# Fitting a minibinder to a response regulator receiver protein

A phenylalanine juts from a helix of the target, a response regulator receiver protein from Geobacteraceae. In the starting design, an 86-residue minibinder surrounds it with aromatic rings and arginines.

Target sequence: MRSLIVDDDDIGRLMLATFLEDFGPCDQAENGQQALDLIDAATAEGNSYNLICLDIVMPVMDGTTTLRGIRERDQKQGGRTKVFMISACSSPEDIQDAFFEGDCDDYVVKPFQREAVSQMLQRHKLI

Starting binder: ESYLESFMRRFRRYLRRKGIENPSEDELFRLARMFQLFMRNRYGIPDPDFFSPDMTPSNFHDRENILKLLGISEDMTEEELMKKLQ

Predicted complex (target, then binder):
């Protein structure tokens, strides 16, 4: 598994990276534009990310805009990257909108535990 | 447009993205119920009044589509699936 974490919160990003590194290489980005640049570089190398964990609220380019950029790239390449949205918000409307309008594959509410991350990866057949 | 009509329209679009095209009306309603059980059990979202709590998958096509919808392995039993939806 090759993963990318996109989150402007240094502590949360590093914590999730620690969990994901048990399962393979994990790159990090602090905003959506940096993430899209990394995604393009990985594709050019022939080693695209299997999983992107994407925070919703970020400076420069937010998670919703970033996810649209990811899905546009998926359409051009004829694939579908697994994208988990990550948020401190657990409102029903935000979660439903992430699935229905955002086209994410799952939604993760902060804070999360190592075991919850592992179960989510197994559910999506990433491990 | 009513809340139910809006929900089902958005849900049909969502199902198509999951590879579930042209479900029957009965199948659509059962899939919507399973999605709401997932949302309730995973995130604590309350059920709309128009769903019955006793609606469950009743045949092989329902199970296959629920696995596509929720991203769950095909080797999972119905009991295991229902536990995860709790």
């Amino acid at each position: 598994m090759r993963s990318l974490i996109v989150d402007d919160d240094d502590i949360g990003r590093l914590m999730l990276a620690t969990f994901l590194e048990d399962f393979g290489p994990c790159d990090q980005a602090e905003n959506g534009q940096q993430a899209l640049d990394l995604i393009d570089a990985a594709t050019a190398e022939g080693n695209s990310y299997n999983l992107i964990c994407l925070d919703i609220v970020m400076p420069v380019m937010d998670g919703t805009t970033t996810l649209r950029g990811i899905r546009e790239r998926d359409q051009k390449q004829g694939g579908r990257t697994k994208v988990f949205m990550i948020s401190a918000c657990s409102s029903p409307e935000d979660i439903q909108d992430a699935f229905f309008e955002g086209d994410c594959d799952d939604y993760v509410v902060k804070p999360f535990q190592r075991e919850a991350v592992s179960q989510m990866l197994q559910r999506h057949k990433l491990i | 447009e009513s809340y139910l009509e809006s929900f089902m329209r958005r849900f049909r679009r969502y199902l198509r993205r999951k590879g579930i095209e042209n479900p029957s009306e009965d199948e659509l309603f059962r899939l919507a119920r399973m999605f709401q059980l997932f949302m309730r059990n995973r995130y604590g979202i309350p059920d709309p009044d128009f769903f019955s709590p006793d609606m469950t998958p009743s045949n092989f096509h329902d199970r296959e589509n629920i696995l596509k919808l929720l991203g769950i392995s095909e080797d999972m039993t119905e009991e295991e699936l229902m536990k995860k939806l709790q």

That residue is target F100. Beside it lie the target's nonpolar F99, I95 and P92 and its acidic D97, E101, D103 and D106. All structures and changes in binding here are predicted, not measured.

Each round is compared with the working design, the best binder so far. Residues belong to the binder unless identified as the target's.

## Round 1

With F to A at position 11 and I to L at position 45, would the binder hold the target more firmly?

Prediction: No, less firmly.

F11, in the first helix, rests against target F100, while loop residue I45 touches target P92 and I95. The variant cannot be placed reliably. Losing the ring plausibly uncovers nonpolar surface, but either mutation could be responsible.

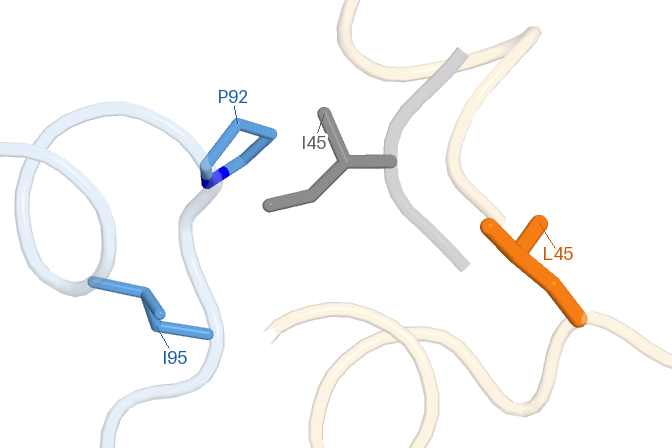
I to L at position 45, overlaid on the earlier pose, with the old side chain gray, the new one orange, and target P92 and I95 blue. Only one of the repeated predictions is pictured each time, with dashes for its possible hydrogen bonds; a bond that most other predictions lack is treated as absent in the text.

## Round 2

Consider Y to L at position 14 with F to Y at position 38. Do they raise, lower or preserve binding?

Prediction: They lower it.

Y14 lies against target F99 and F100, whereas F38 only grazes target F99 and D106. No dependable pose emerges. Leucine may cover the rings poorly, or the new hydroxyl at position 38 may be awkward to bury.

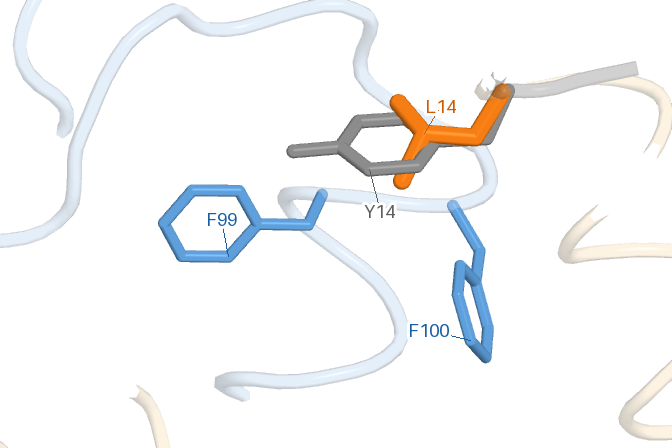
Y to L at position 14, with target F99 and F100.

## Round 3

How does I to V at position 45 alter the interaction?

Prediction: It leaves the interaction essentially unaltered.

Valine is one carbon smaller but still reaches target P92 and I95, which may be why it is tolerated. The starting binder remains the working design.

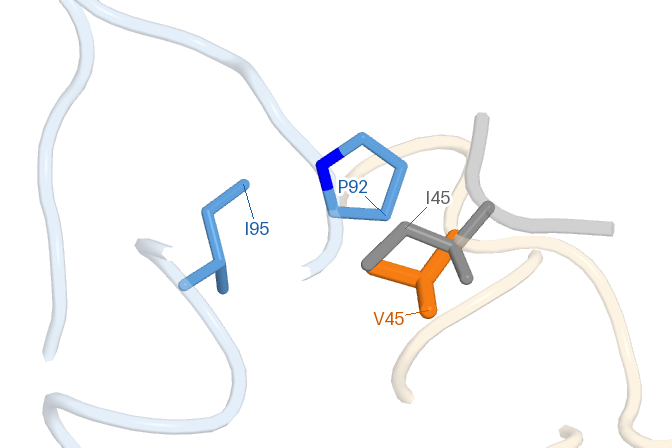
I to V at position 45, with target P92 and I95.

## Round 4

Does R to E at position 13 bring stronger binding than the working design's?

Prediction: No, binding weakens.

R13 forms a salt bridge with target E101. The variant's placement is uncertain, but reversing the charge probably turns attraction into repulsion.

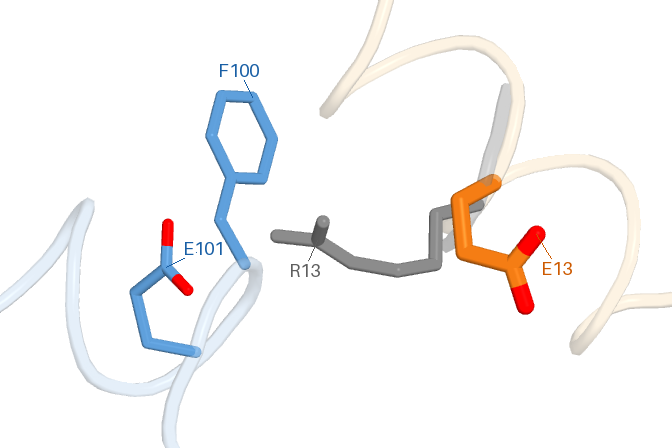
R to E at position 13, with target F100 and E101.

## Round 5

Would I to F at position 45 give the binder a firmer hold?

Prediction: Yes, a firmer one.

Phenylalanine keeps the contacts with target P92 and I95 and extends to target S91, suggesting that a broad ring covers this patch better. Elsewhere, K18 gains a salt bridge with target D103, while M39 leaves target F99. The mutation joins the working design.

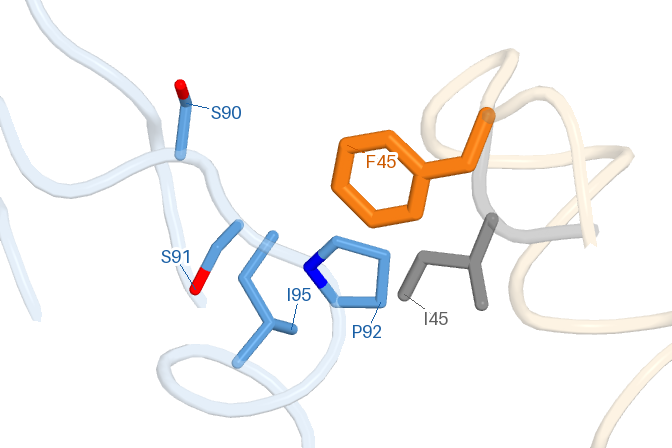
I to F at position 45, with target S90, S91, P92 and I95.

## Round 6

Take R to K at position 17 with Y to V at position 43. Does binding rise, fall or hold steady?

Prediction: It falls sharply.

R17 hydrogen-bonds to the backbone of target F99 and F100 and pairs with target D103. Y43 sits against target I95 and Y107, hydrogen-bonding to the latter's backbone. The variant has no trustworthy pose. Lysine lacks arginine's spread of hydrogen-bond donors, and valine lacks tyrosine's reach and hydroxyl, so both may contribute.

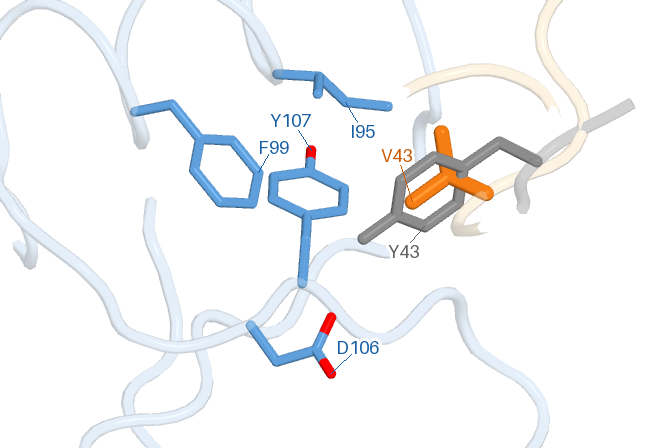
Y to V at position 43, with target I95, F99, D106 and Y107.

## Round 7

What does R to H at position 42 do to the interaction?

Prediction: The interaction is diminished.

R42, in the second helix, forms a salt bridge with target D106 despite lying near the positive target R123. Histidine is shorter and mostly neutral, so it probably cannot keep that bridge, although its contacts are unresolved.

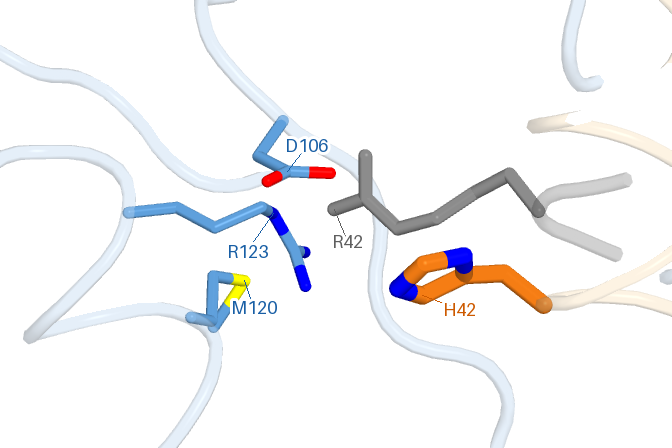
R to H at position 42, with target D106, M120 and R123.

## Round 8

Does F to W at position 38 strengthen binding?

Prediction: Yes, much stronger binding results.

F38 has no lasting target contact, but tryptophan reaches target F99, its larger ring system plausibly filling a gap. Along the same helix, M39, R40 and Y43 gain contacts with target Q96, P92 and V109, respectively. W38 is carried forward with F45.

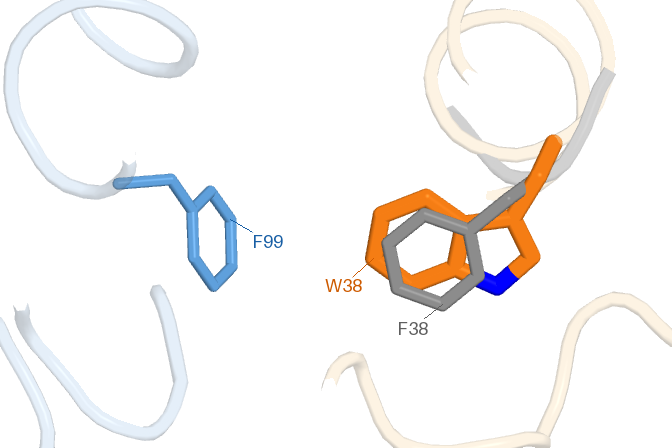
F to W at position 38, with target F99.

## Round 9

With E to Y at position 78, would the binder grip more firmly?

Prediction: No, less firmly.

E78, in the fourth helix, leans on target F99, whereas tyrosine finds no consistent partner. A ring might seem a natural match for phenylalanine, but it apparently fits poorly from this position.

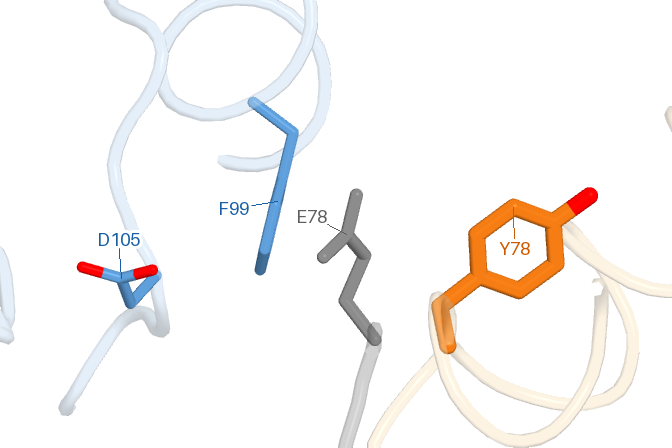
E to Y at position 78, with target F99 and D105.

## Round 10

Consider R to F at position 17. Does it raise, lower or preserve binding?

Prediction: It lowers it.

The hydrogen bonds to the backbone of target F99 and F100 disappear, as does the salt bridge with target D103. Phenylalanine makes no stable contact in return, suggesting that this position needs polar chemistry despite the nearby rings.

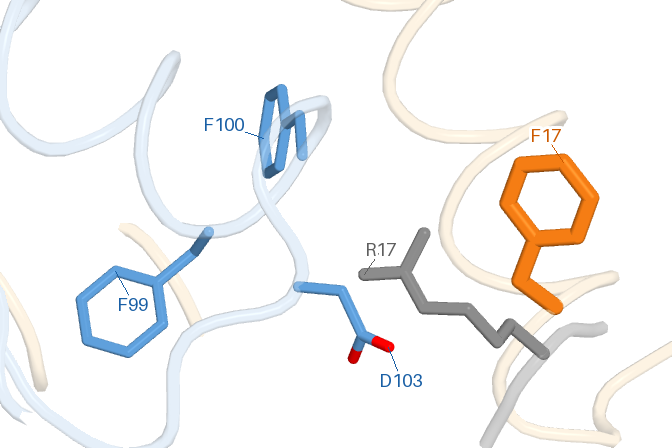
R to F at position 17, with target F99, F100 and D103.

## Round 11

How do R to Y at position 40 and R to L at position 42 alter the interaction?

Prediction: The interaction is diminished.

Y40 touches target P92 as arginine did, but L42 only brushes target D106 and cannot form the salt bridge. That loss is a likely cause, consistent with round 7, though the mutations are not separated.

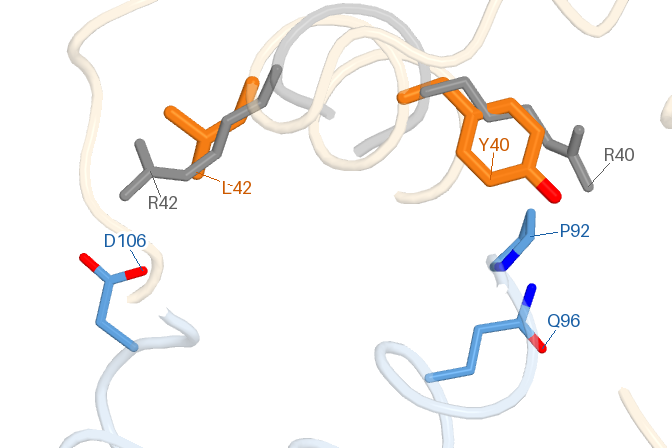
R to Y at position 40 and R to L at position 42, with target P92, Q96 and D106.

## Round 12

Do R to M at position 17 and R to L at position 40 bring stronger binding?

Prediction: No, binding weakens.

Methionine is long but uncharged, and merely skims target F99, F100 and D103, where arginine made polar bonds. L40 loses the contact with target P92. Either loss could matter.

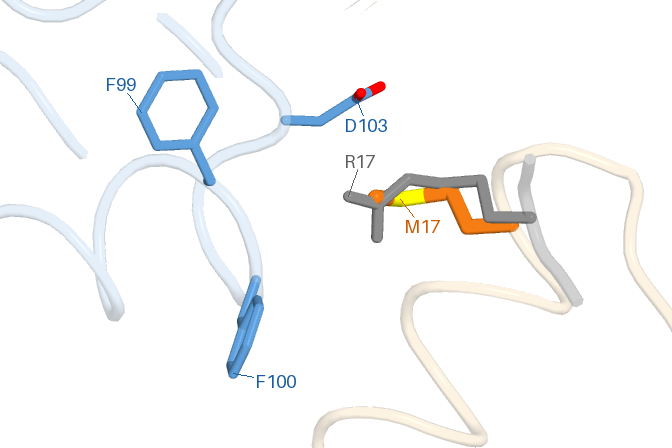
R to M at position 17, with target F99, F100 and D103.

## Round 13

Would T to S at position 77 make the binder hold on more tightly?

Prediction: No, less tightly.

Both versions of this loop residue touch target R123 and H124, so the local contacts do not explain the result. Removing the methyl group may shift the binder, since E80 loses a salt bridge with target R123 and R40 leaves target P92.

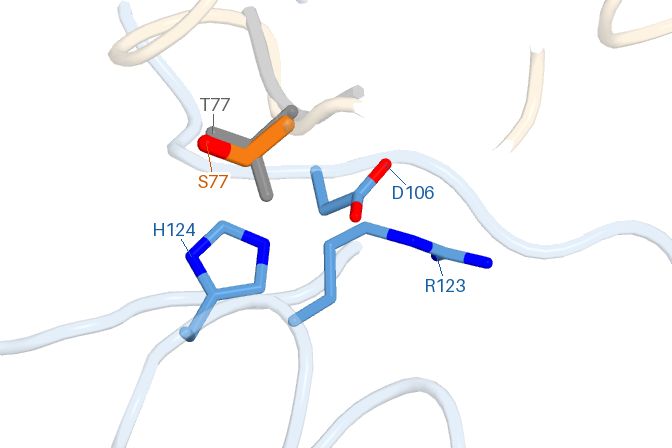
T to S at position 77, with target D106, R123 and H124.

## Round 14

Take L to F at position 31 with D to E at position 47. Does binding rise, fall or hold steady?

Prediction: It rises.

Neither position keeps contact with the target, before or after. Elsewhere, F35 gains contact with target F99, and D75 replaces E80 in a salt bridge with target R123. The benefit seems indirect and cannot be assigned to one mutation. Both enter the working design.

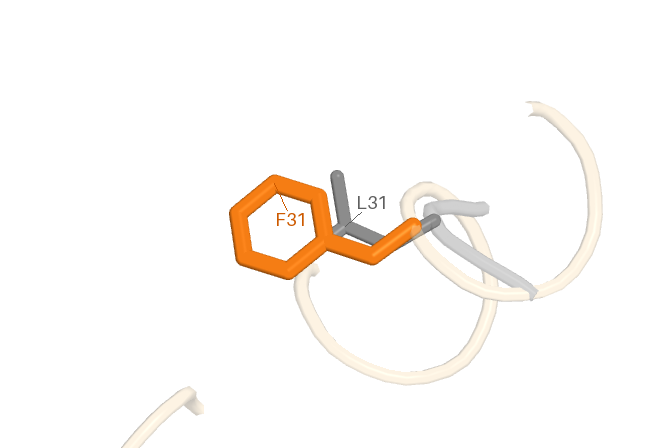
L to F at position 31, with no target residue near enough to draw.

## Round 15

What do Y to R at position 14 and Y to L at position 43 do to the interaction?

Prediction: The interaction is greatly diminished.

Y14 covers target F99 and F100. Y43 nestles against target I95, Y107 and V109 and hydrogen-bonds to target D106 and the target Y107 backbone. No reliable pose remains, perhaps because two separate patches lose their aromatic partners at once.

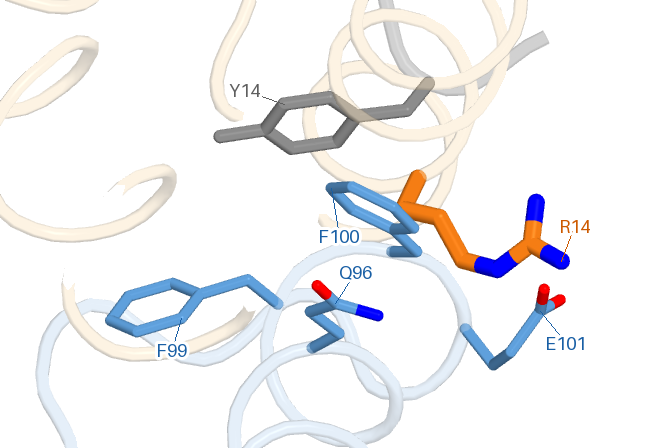
Y to R at position 14, overlaid on the earlier pose, with target Q96, F99, F100 and E101.

## Round 16

Does M to A at position 34 produce stronger binding?

Prediction: No, binding weakens.

Neither side chain steadily touches the target, and the contacts offer no explanation. Methionine may support the binder's own fold in a way that small alanine cannot.

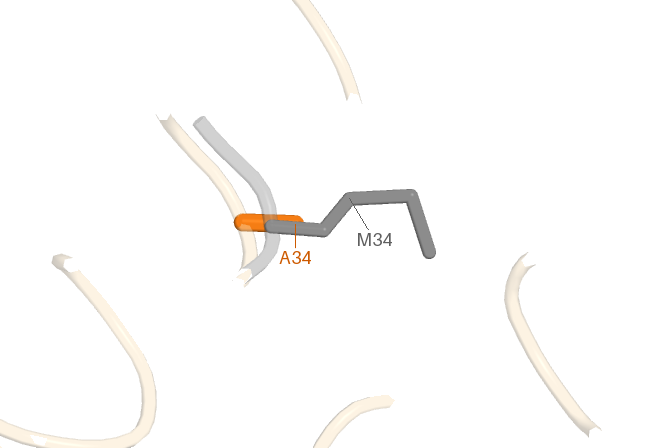
M to A at position 34, with no target residue near enough to draw.

## Round 17

With F to V at position 45, would the binder hold more firmly?

Prediction: No, less firmly.

Valine touches target S90 and P92 but gives up target S91 and I95. It matched isoleucine in round 3, yet falls short of phenylalanine here, supporting the idea that broad coverage helps.

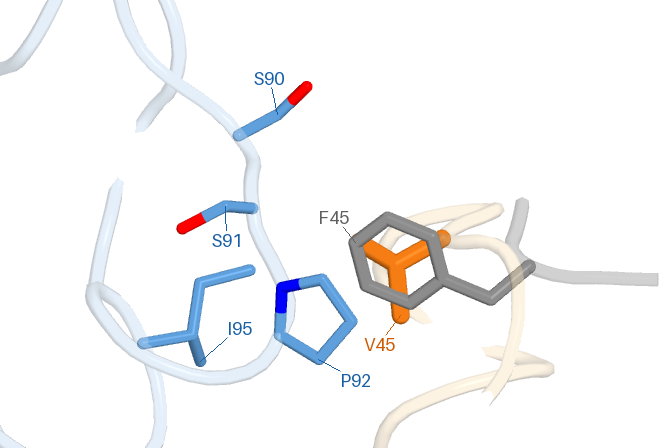
F to V at position 45, with target S90, S91, P92 and I95.

## The resulting design

The best design comes from round 14 and is predicted to bind far better than the start. It carries L to F at position 31, F to W at position 38, I to F at position 45 and D to E at position 47.

Final binder: ESYLESFMRRFRRYLRRKGIENPSEDELFRFARMFQLWMRNRYGFPEPDFFSPDMTPSNFHDRENILKLLGISEDMTEEELMKKLQ

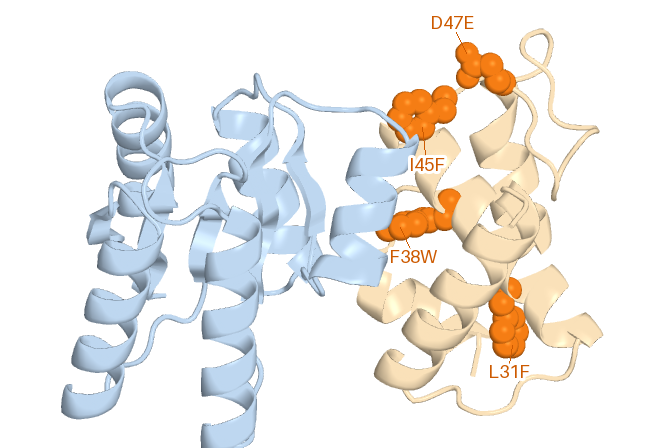
The final complex, with the target pale blue, the binder pale orange and the changed side chains as orange spheres.

## What this target wants

The predictions favor an aromatic center. F7, F11, Y14, F35 and W38 gather around target F99 and F100, Y43 combines packing with hydrogen bonds near target Y107, and F45 covers the patch around target P92. The clearest gains come from large rings at positions 38 and 45.

Around that center, they favor arginines at positions 13, 17 and 42, facing target E101, D103 and D106. They also favor keeping M34, T77 and E78, along with the pair F31 and E47, though the reasons are less certain.

The predictions argue against reversing or removing those arginines' charges, giving up interface rings, or adding a ring at position 17 or 78 simply because a target phenylalanine is close.